Target, bacterial ribosomal protein S18-alanine N-acetyltransferase: MTSIINVTPQNQDVHLDRILTIETLSFTSPWSPNAFAEEVRNPISRLWVLVVNKALMGYICFWMFDTEIQVLNIAVHPKARGRGFAEHLLAKMIESGMSKGIHQVWLEVRLSNLAAQGLYRKLGFEEVGRRPRYYKDTNEDAIVMSLTLSEGIIQRRVAN

Starting minibinder: SDTPLETLLRLRKYLKLFFERKLPNMRVMGASEEAIERAIERYEEYKKIVEALIKRQKARDARQ

Modelled complex:
């Protein structure tokens, strides 16, 4: 049984400890418990968890506002990687954004994180620029990637 | 659970943070100065709406 659950103020206590475990295992500069709690209360934010057979496998946090999504955080438990769970979370976010009129999805990714970059390109994201020394823990550059959701339709309309 | 006023105050905060992230992304993508100006104008419009809602909510709460 695979499900995506939106984390709310009412259910966050069920999920937060597992989110924090994955976060600490995944990042050298993990978000604090308060950072997750703030996003749960943020009206433009979504925090989704992926649950497989009652086990929390990963999560995604993103802002959805106006015509854009900004991805803030995504992680999958290290023991659950390579099973398509991050791709599933991203695909569901993209699907939700399309149904709500989102035209652009943004994310930042470490220059050194080739696996994540490959996944984002598979989903249609393209590098559009870089931010020097964006990640303060390592002074590593960020690659800025973007996915445009409605571009092909616009080109056909103009041709006539 | 947040009160209606607390929710509006959070919306104001995160609206500002949203556009502070959006504008640099637009510049990285090579957006024109005109497109940047339009985005700033949209932020100011949203901000005006949210500030009016906050003012109305404070007046409502004061009557309780």
């Amino acid at each position: 049984m695979t499900s995506i659950i939106n984390v709310t103020p009412q259910n966050q206590d069920v999920h937060l400890d597992r989110i924090l475990t994955i976060e600490t295992l995944s990042f050298t500069s993990p978000w604090s418990p308060n950072a997750f709690a703030e996003e749960v209360r943020n009206p433009i934010s979504r925090l989704w968890v992926l649950v497989v057979n009652k086990a929390l496998m990963g999560y995604i946090c993103f802002w959805m506002f106006d015509t854009e999504i900004q991805v803030l955080n995504i992680a999958v438990h290290p023991k659950a990687r390579g099973r398509g769970f991050a791709e599933h979370l991203l695909a569901k976010m993209i699907e939700s954004g399309m149904s709500k009129g989102i035209h652009q999805v943004w994310l930042e990714v470490r220059l050194s994180n080739l696996a994540a970059q490959g996944l984002y390109r598979k989903l249609g994201f393209e590098e559009v620029g870089r931010r020097p020394r964006y990640y303060k823990d390592t002074n590593e550059d960020a690659i800025v990637m973007s996915l445009t959701l409605s571009e092909g339709i616009i080109q056909r309309r103009v041709a006539n | 659970s947040d009160t209606p006023l607390e929710t509006l105050l959070r919306l104001r905060k995160y609206l500002k943070l949203f556009f502070e992230r959006k504008l640099p992304n637009m510049r990285v993508m090579g957006a024109s100065e005109e497109a940047i100006e339009r985005a700033i104008e949209r932020y100011e419009e949203y901000k005006k709406i949210v500030e009016a809602l906050i003012k109305r909510q404070k007046a409502r709460d004061a009557r309780q």

All structures and binding effects described here are inferred by computation, not observed in experiments.

## Mutant 1: F19I

In terms of predicted binding, F19I is a large step backward from the baseline, initially the starting design. Phe19, in the binder's first helix, rests against Phe65 on a target strand, whereas Ile19 makes no lasting contact. Binder Leu17, Asn25 and Val28 also lose contact with target Trp63, Arg131 and Val128, respectively. The shorter, branched side chain probably cannot reproduce the aromatic pairing.

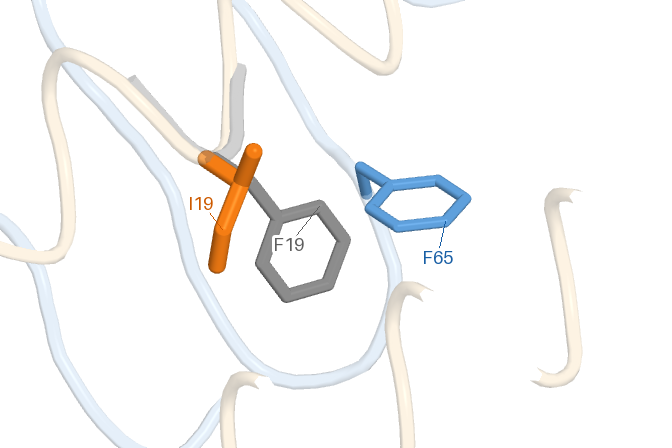
F19I near target Phe65, with the old side chain in gray, the new one in orange and target residues in blue. The close-ups each come from a single predicted structure, whose polar contacts are dashed; the description keeps to bonds found in a majority of the models.

## Mutant 2: L15I and N25F

The binder is altered by L15I and N25F, and its predicted grip is greatly loosened. In the baseline's first helix, Leu15 contacts target Phe65, while Asn25 hydrogen-bonds to target Gln70 and Arg131 beside Trp106. The mutant cannot be placed reliably on the target. Phenylalanine is bulkier than asparagine and cannot make those hydrogen bonds, a plausible cause, although neither replacement is tested alone.

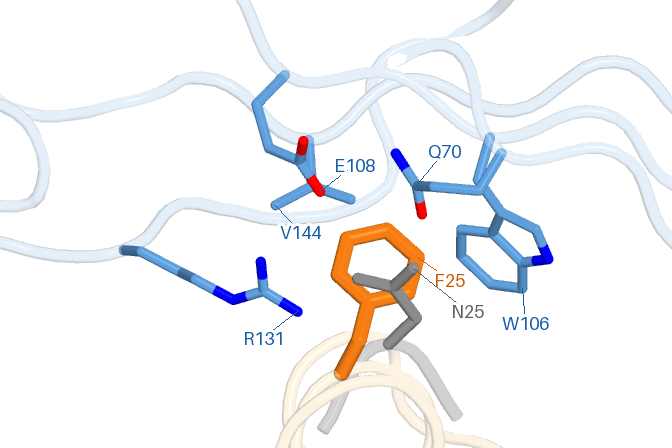
N25F, overlaid on the baseline pose, among target Gln70, Trp106, Glu108, Arg131 and Val144.

## Mutant 3: R10K and R60E

With R10K and R60E, predicted affinity is diminished versus the baseline. Arg10, early in the first helix, forms a salt bridge with target Glu38 and lies against target Arg41 and Pro43. Lys10 keeps the Pro43 contact and the like charge near Arg41, but not the bridge. Binder Val28 also leaves target Val144. Position 60, in the second helix, has no steady contact before or after, yet its charge reversal cannot be excluded as the cause.

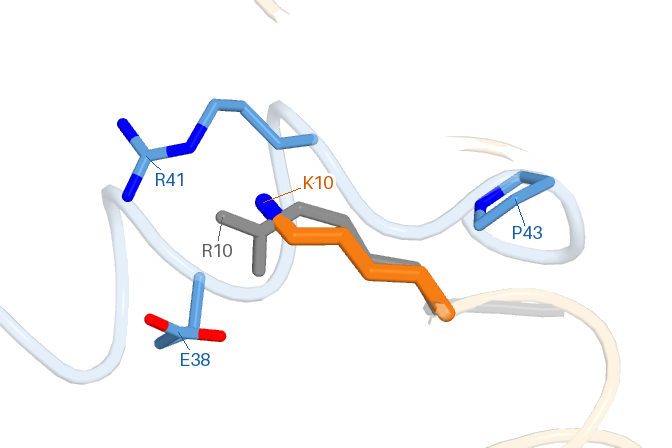
R10K beside target Glu38, Arg41 and Pro43.

## Mutant 4: R10P and Y46K

Judged against the baseline, R10P with Y46K confers sharply diminished binding in the model. Tyr46, in the second helix, normally leans on target Phe65 and hydrogen-bonds to target Asp66, while Arg10 bridges to Glu38. No dependable binding arrangement emerges for the mutant. Proline may disrupt the first helix, and lysine removes a ring next to Phe65; either could contribute.

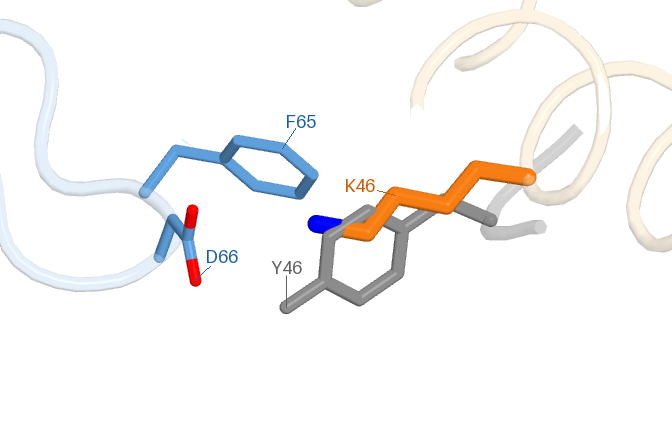
Y46K with target Phe65 and Asp66.

## Mutant 5: Y46H and R56Y

For the Y46H/R56Y mutant, computed affinity improves. His46 keeps a ring against target Phe65, although tyrosine's contacts with Asp66 are absent in this model. Position 56, also in the second helix, stays clear of the target. Elsewhere, binder Asn25 gains a hydrogen bond to target Glu108 and a contact with Val144, while binder Val28 leaves Val128. The local contacts do not explain the gain, and neither replacement can be credited alone. Both enter the baseline.

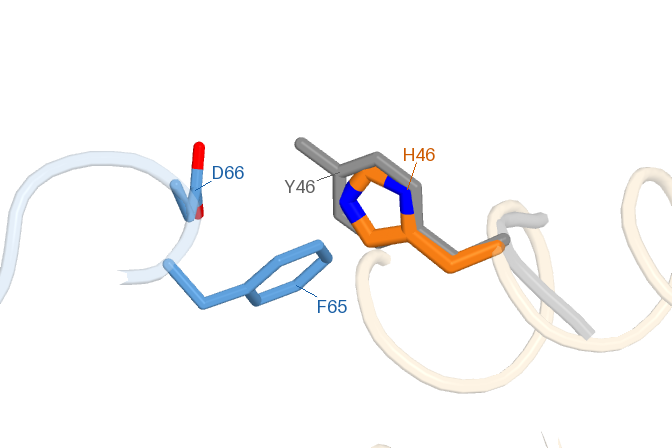
Y46H next to target Phe65 and Asp66.

## Mutant 6: R10H

Where R10H is made, the binder's predicted affinity falls steeply. His10 touches and hydrogen-bonds to target Arg41, but gives up arginine's contacts with Glu38 and Pro43. Removing a positive charge near Arg41 might seem helpful, yet it does not compensate. The short ring may be unable to cover Pro43, in the loop just past the target's helix.

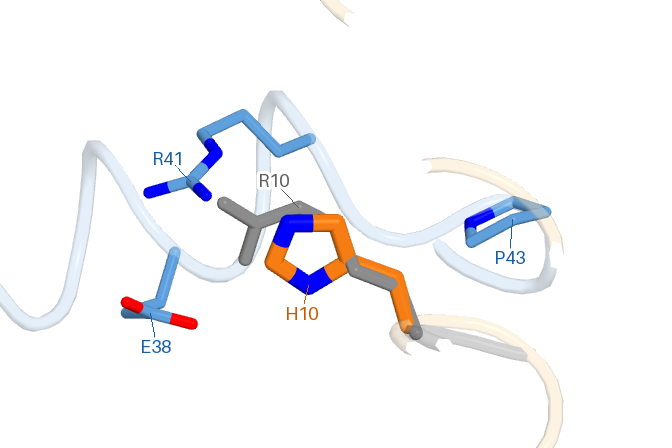
R10H near target Glu38, Arg41 and Pro43.

## Mutant 7: M29A

In terms of modelled binding, M29A is an improvement over the baseline. Ala29, at the far end of the first helix, touches target Trp106 and Val128 just as methionine does, and neighboring Val28 gains contacts with target Arg130 and Arg131. A methyl group appears sufficient here, and the reduced bulk may let the helix settle against the target's strands. M29A is carried forward.

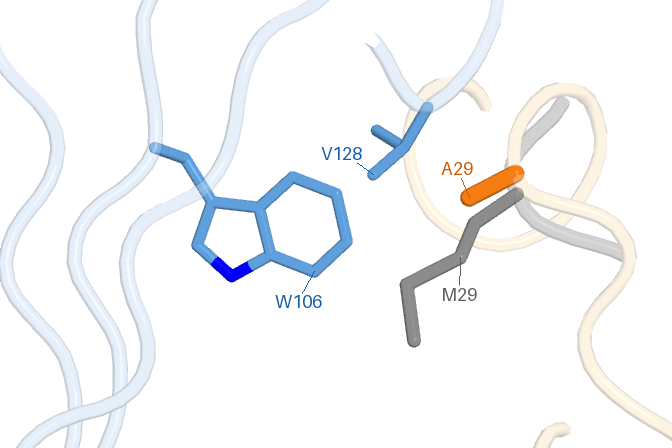
M29A against target Trp106 and Val128.

## Mutant 8: F19Y

The binder is altered by F19Y, and its expected hold on the target is much weakened. Phe19 contacts target Phe65, but with tyrosine the binding geometry becomes uncertain. Since the only addition is a hydroxyl, the site may lack room or a partner for that group. Together with F19I, this suggests a narrow preference for phenylalanine.

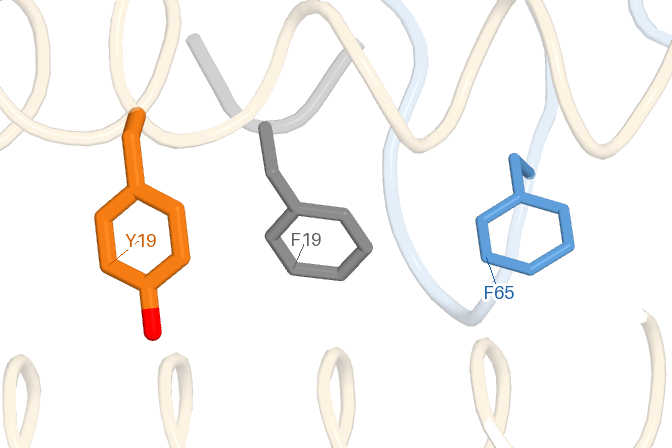
F19Y, superimposed on the baseline pose, beside target Phe65.

## Mutant 9: Y14A and L15E

With Y14A and L15E, computed affinity is greatly diminished versus the baseline. Tyr14, in the first helix, hydrogen-bonds to target Glu38 and lies against the loop residues Asn42 and Ile44, while Leu15 meets target Phe65. The model finds no convincing placement for the mutant. Removing a large ring and putting a charge beside Phe65 could each undermine this largely nonpolar patch.

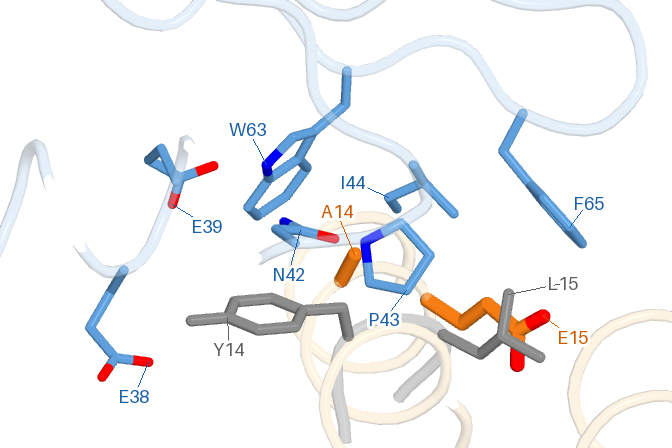
Y14A and L15E, overlaid on the baseline pose, near target Glu38, Asn42, Ile44, Trp63 and Phe65.

## Mutant 10: N25W and R42Y

Judged against the baseline, N25W with R42Y confers far weaker predicted binding. Trp25 contacts target Gln70 and Trp106 and hydrogen-bonds to Glu108, but lacks asparagine's hydrogen bonds to Gln70 and Arg131. In the second helix, Tyr42 trades arginine's salt bridge with target Asp66 for a hydrogen bond. The binder shifts, pulling Phe19 from target Phe65 and Val28 from Arg130 and Arg131. Crowding at position 25 would also fit mutant 2, though the lost charge pair may matter too.

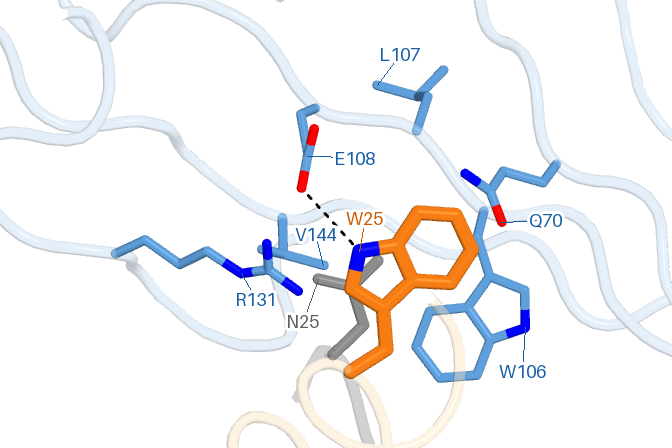
N25W among target Gln70, Trp106, Glu108, Arg131 and Val144.

## Mutant 11: Y14G and F19Y

For the Y14G/F19Y mutant, predicted affinity declines sharply. Glycine removes the side chain that meets target Glu38, Asn42 and Ile44, tyrosine alters the partner of target Phe65, and the binder's position is left unresolved. Glycine also tends to destabilize helices. However, F19Y alone produces a similar outcome, so this mutant says little about position 14.

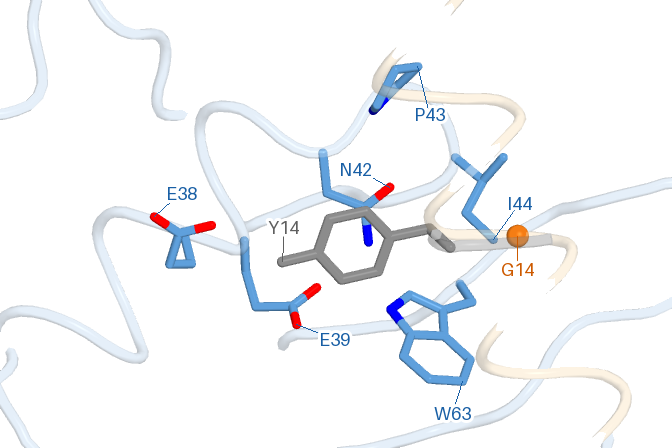
Y14G, laid over the baseline pose, near target Glu38, Asn42, Ile44 and Trp63.

## Mutant 12: M26Q and A29I

Where M26Q and A29I are made, modelled affinity drops a long way. In the first helix, Met26 only grazes target Trp106, and Gln26 merely brushes Trp106 and Glu68. Ile29 keeps alanine's partners, Trp106 and Val128, but binder Asn25 loses target Glu108 and Val144, and Val28 loses Arg130. Bulk at position 29 may hold the helix away, consistent with M29A, although M26Q could share responsibility.

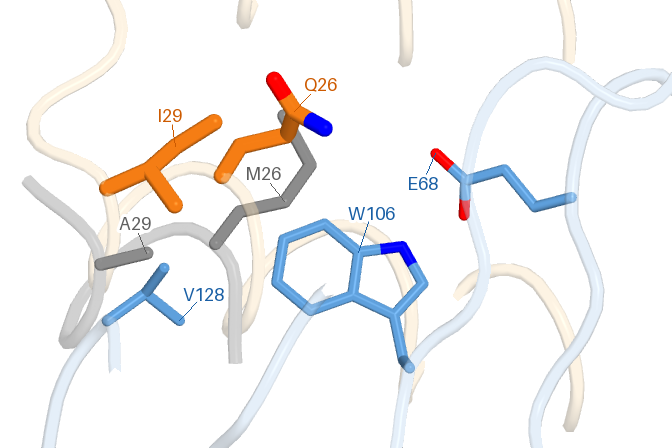
A29I and M26Q with target Glu68, Trp106 and Val128.

## Mutant 13: L15V and P24D

In terms of predicted binding, L15V with P24D is an advance on the baseline. Val15 preserves the contact with target Phe65. Pro24 scarcely reaches target Arg131, whereas Asp24 forms a salt bridge with it. Binder Phe18 gains target Glu68, and Phe19 and Lys22 gain Asp66, the latter through a salt bridge. Binder Arg21 leaves Trp63 and Leu72, and Asn25 loses its hydrogen bond to Glu108.

Charge pairing and removal of a proline from the first helix are plausible benefits, but the smaller residue at position 15 may also help. Both replacements join the baseline.

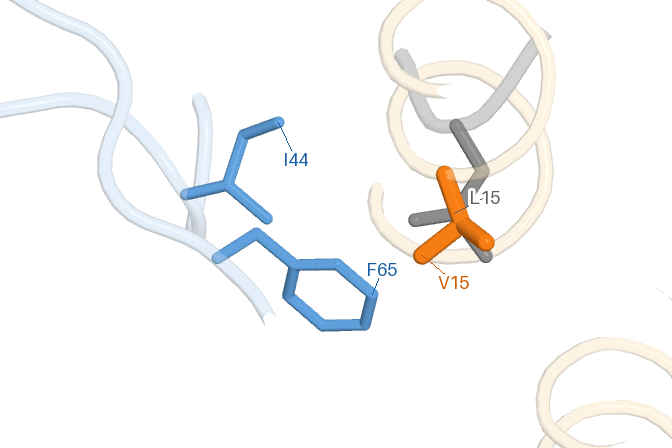
L15V beside target Ile44 and Phe65.

## Mutant 14: L11K and Y14F

The binder is altered by L11K and Y14F, and its predicted grip stays much as it was. Lys11, in the first helix, touches target Pro43 as leucine does, presumably through its aliphatic stem. Phe14 loses target Glu38 but retains Asn42, Ile44 and Trp63, suggesting that the ring matters more than the hydroxyl. Neither replacement is kept.

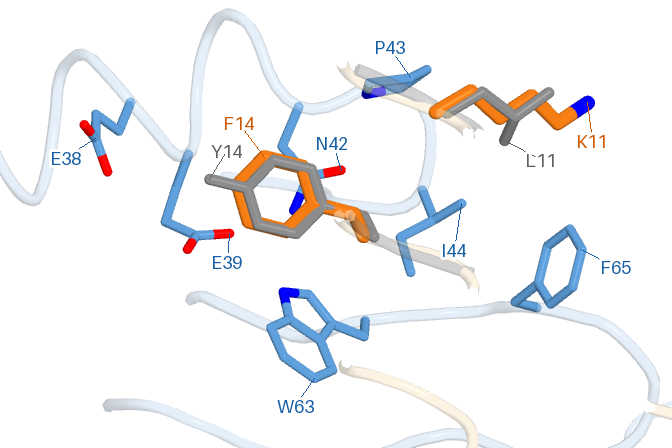
Y14F and L11K near target Glu38, Asn42, Pro43, Ile44 and Trp63.

## Mutant 15: F18L

With F18L, computed affinity is essentially retained from the baseline. Leu18, midway along the first helix, covers target Ile44, Trp63 and Phe65 as phenylalanine does, though not Glu68. Binder Arg21 gains a hydrogen bond to target Gln70, while Lys22 loses its bridge to Asp66. Hydrophobic bulk appears sufficient here without aromaticity. The baseline keeps Phe18.

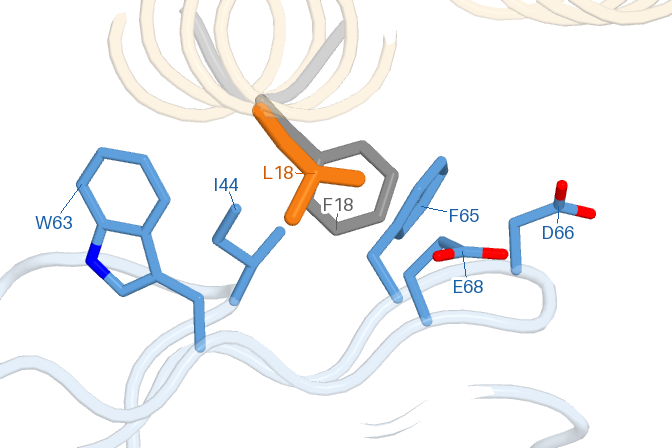
F18L among target Ile44, Trp63, Phe65, Asp66 and Glu68.

## Mutant 16: R10F and Y14F

Judged against the baseline, R10F with Y14F confers no clear change in predicted binding. Phe10 lies against target Arg41 and Pro43, losing both the Glu38 salt bridge and the nearby like charge. Phe14 keeps tyrosine's partners without the hydrogen bond to Glu38, and binder Asp2 gains a salt bridge with target Arg41. These changes may offset one another. The baseline is unchanged.

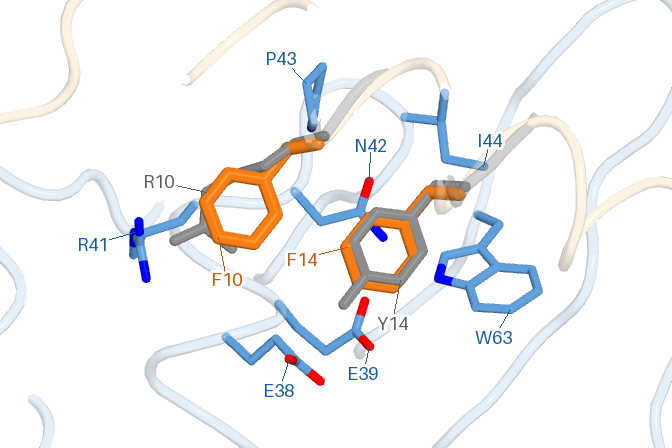
Y14F and R10F near target Glu38, Arg41, Asn42, Pro43, Ile44 and Trp63.

## Mutant 17: R10K and R38A

For the R10K/R38A mutant, predicted affinity holds roughly steady. Lys10 retains target Pro43 but loses Glu38 and Arg41. Binder position 38, in the second helix, has no persistent contact with either side chain. The different result in mutant 3 may reflect the accompanying replacements, so the salt bridge from position 10 does not appear essential. Neither change is adopted.

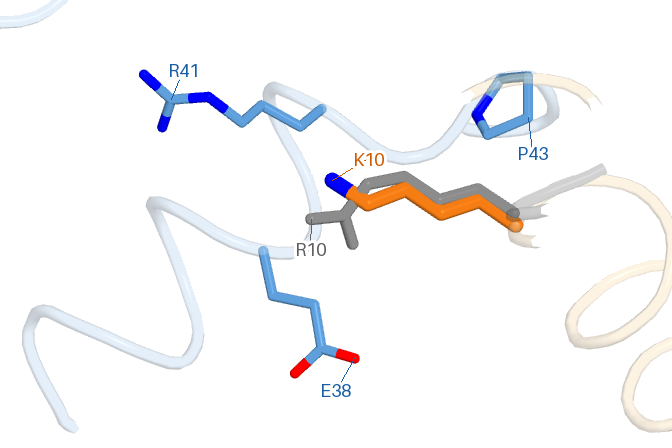
R10K with target Glu38, Arg41 and Pro43.

## Mutant 18: Y14W and D24W

Where Y14W and D24W are made, expected affinity slips. Trp14 retains target Asn42, Ile44 and Trp63 but loses Glu38. Trp24 rests against target Arg131 and Tyr134 in place of aspartate's salt bridge, and binder Leu17 leaves Trp63. Because Phe14 tolerates losing the Glu38 hydrogen bond, the added bulk or the missing Arg131 bridge is the likelier cause.

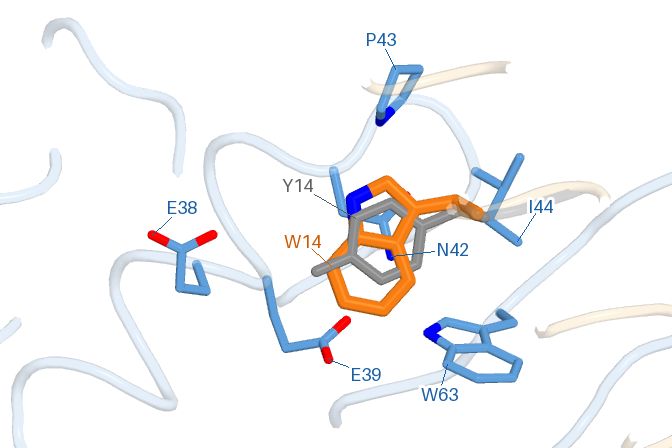
Y14W near target Glu38, Asn42, Ile44 and Trp63.

## Mutant 19: K13L and F18Y

In terms of modelled binding, K13L with F18Y is neither a clear gain nor a clear loss relative to the baseline. Leu13, in the first helix, gives up lysine's salt bridge with target Glu38 and makes no steady contact. Tyr18 keeps phenylalanine's partners, adds Asp66 and hydrogen-bonds to the target backbone at Phe65 and Glu68. Binder Arg21 gains a hydrogen bond to Gln70, while Phe19 and Lys22 lose Asp66. Gains and losses may balance, and neither replacement is retained.

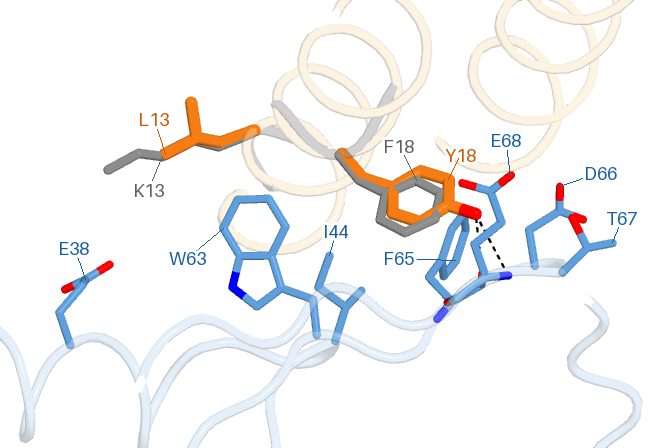
F18Y and K13L with target Glu38, Ile44, Trp63, Phe65, Asp66 and Glu68.

## Final design and target preferences

The best design is mutant 13, which carries L15V, P24D, M29A, Y46H and R56Y. It is predicted to bind far better than the starting design, with a confidently modelled interface.

Final sequence: SDTPLETLLRLRKYVKLFFERKLDNMRVAGASEEAIERAIERYEEHKKIVEALIKYQKARDARQ

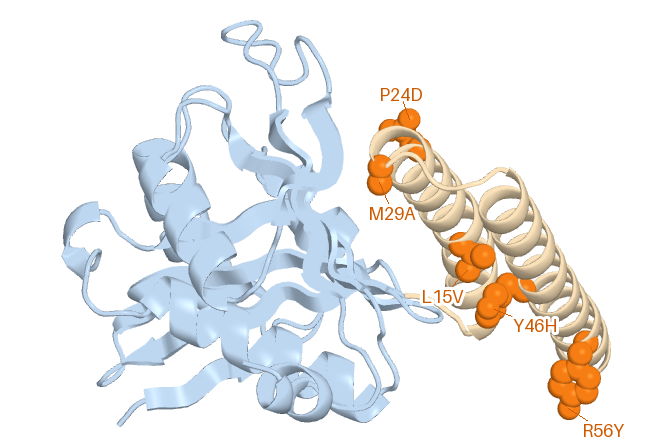
The final complex, with the target in pale blue, the binder in pale orange and side chains that differ from the start as orange spheres.

The predictions favor a first helix that presents hydrophobic side chains to target Ile44, Trp63 and Phe65. Binder position 19 prefers phenylalanine over both isoleucine and tyrosine. Position 18 accepts phenylalanine, leucine or tyrosine, position 14 suits tyrosine or phenylalanine, and position 15 accommodates valine or leucine.

Along the target's strands, the favored binder residues are compact: Ala29 against Trp106 and Val128, Asn25 hydrogen-bonding to Gln70 and Arg131, and Asp24 pairing with Arg131. The best design also matches target Glu108 with Arg21, and Asp66 and Glu68 with Lys22, though neither binder position is varied. From the second helix, Arg42 pairs with Asp66, while His46 touches Phe65 and, in the final model, hydrogen-bonds to Asp66.

Individual polar contacts with target Glu38 appear dispensable. Binder position 10 can accept arginine, lysine or phenylalanine, all of which reach target Pro43, whereas histidine is disfavored. With the caveat that these come from paired replacements, the predictions also argue against proline at position 10, removing the ring at 14, a negative charge at 15, large aromatics at 24 or 25, added bulk at 29 and lysine at 46.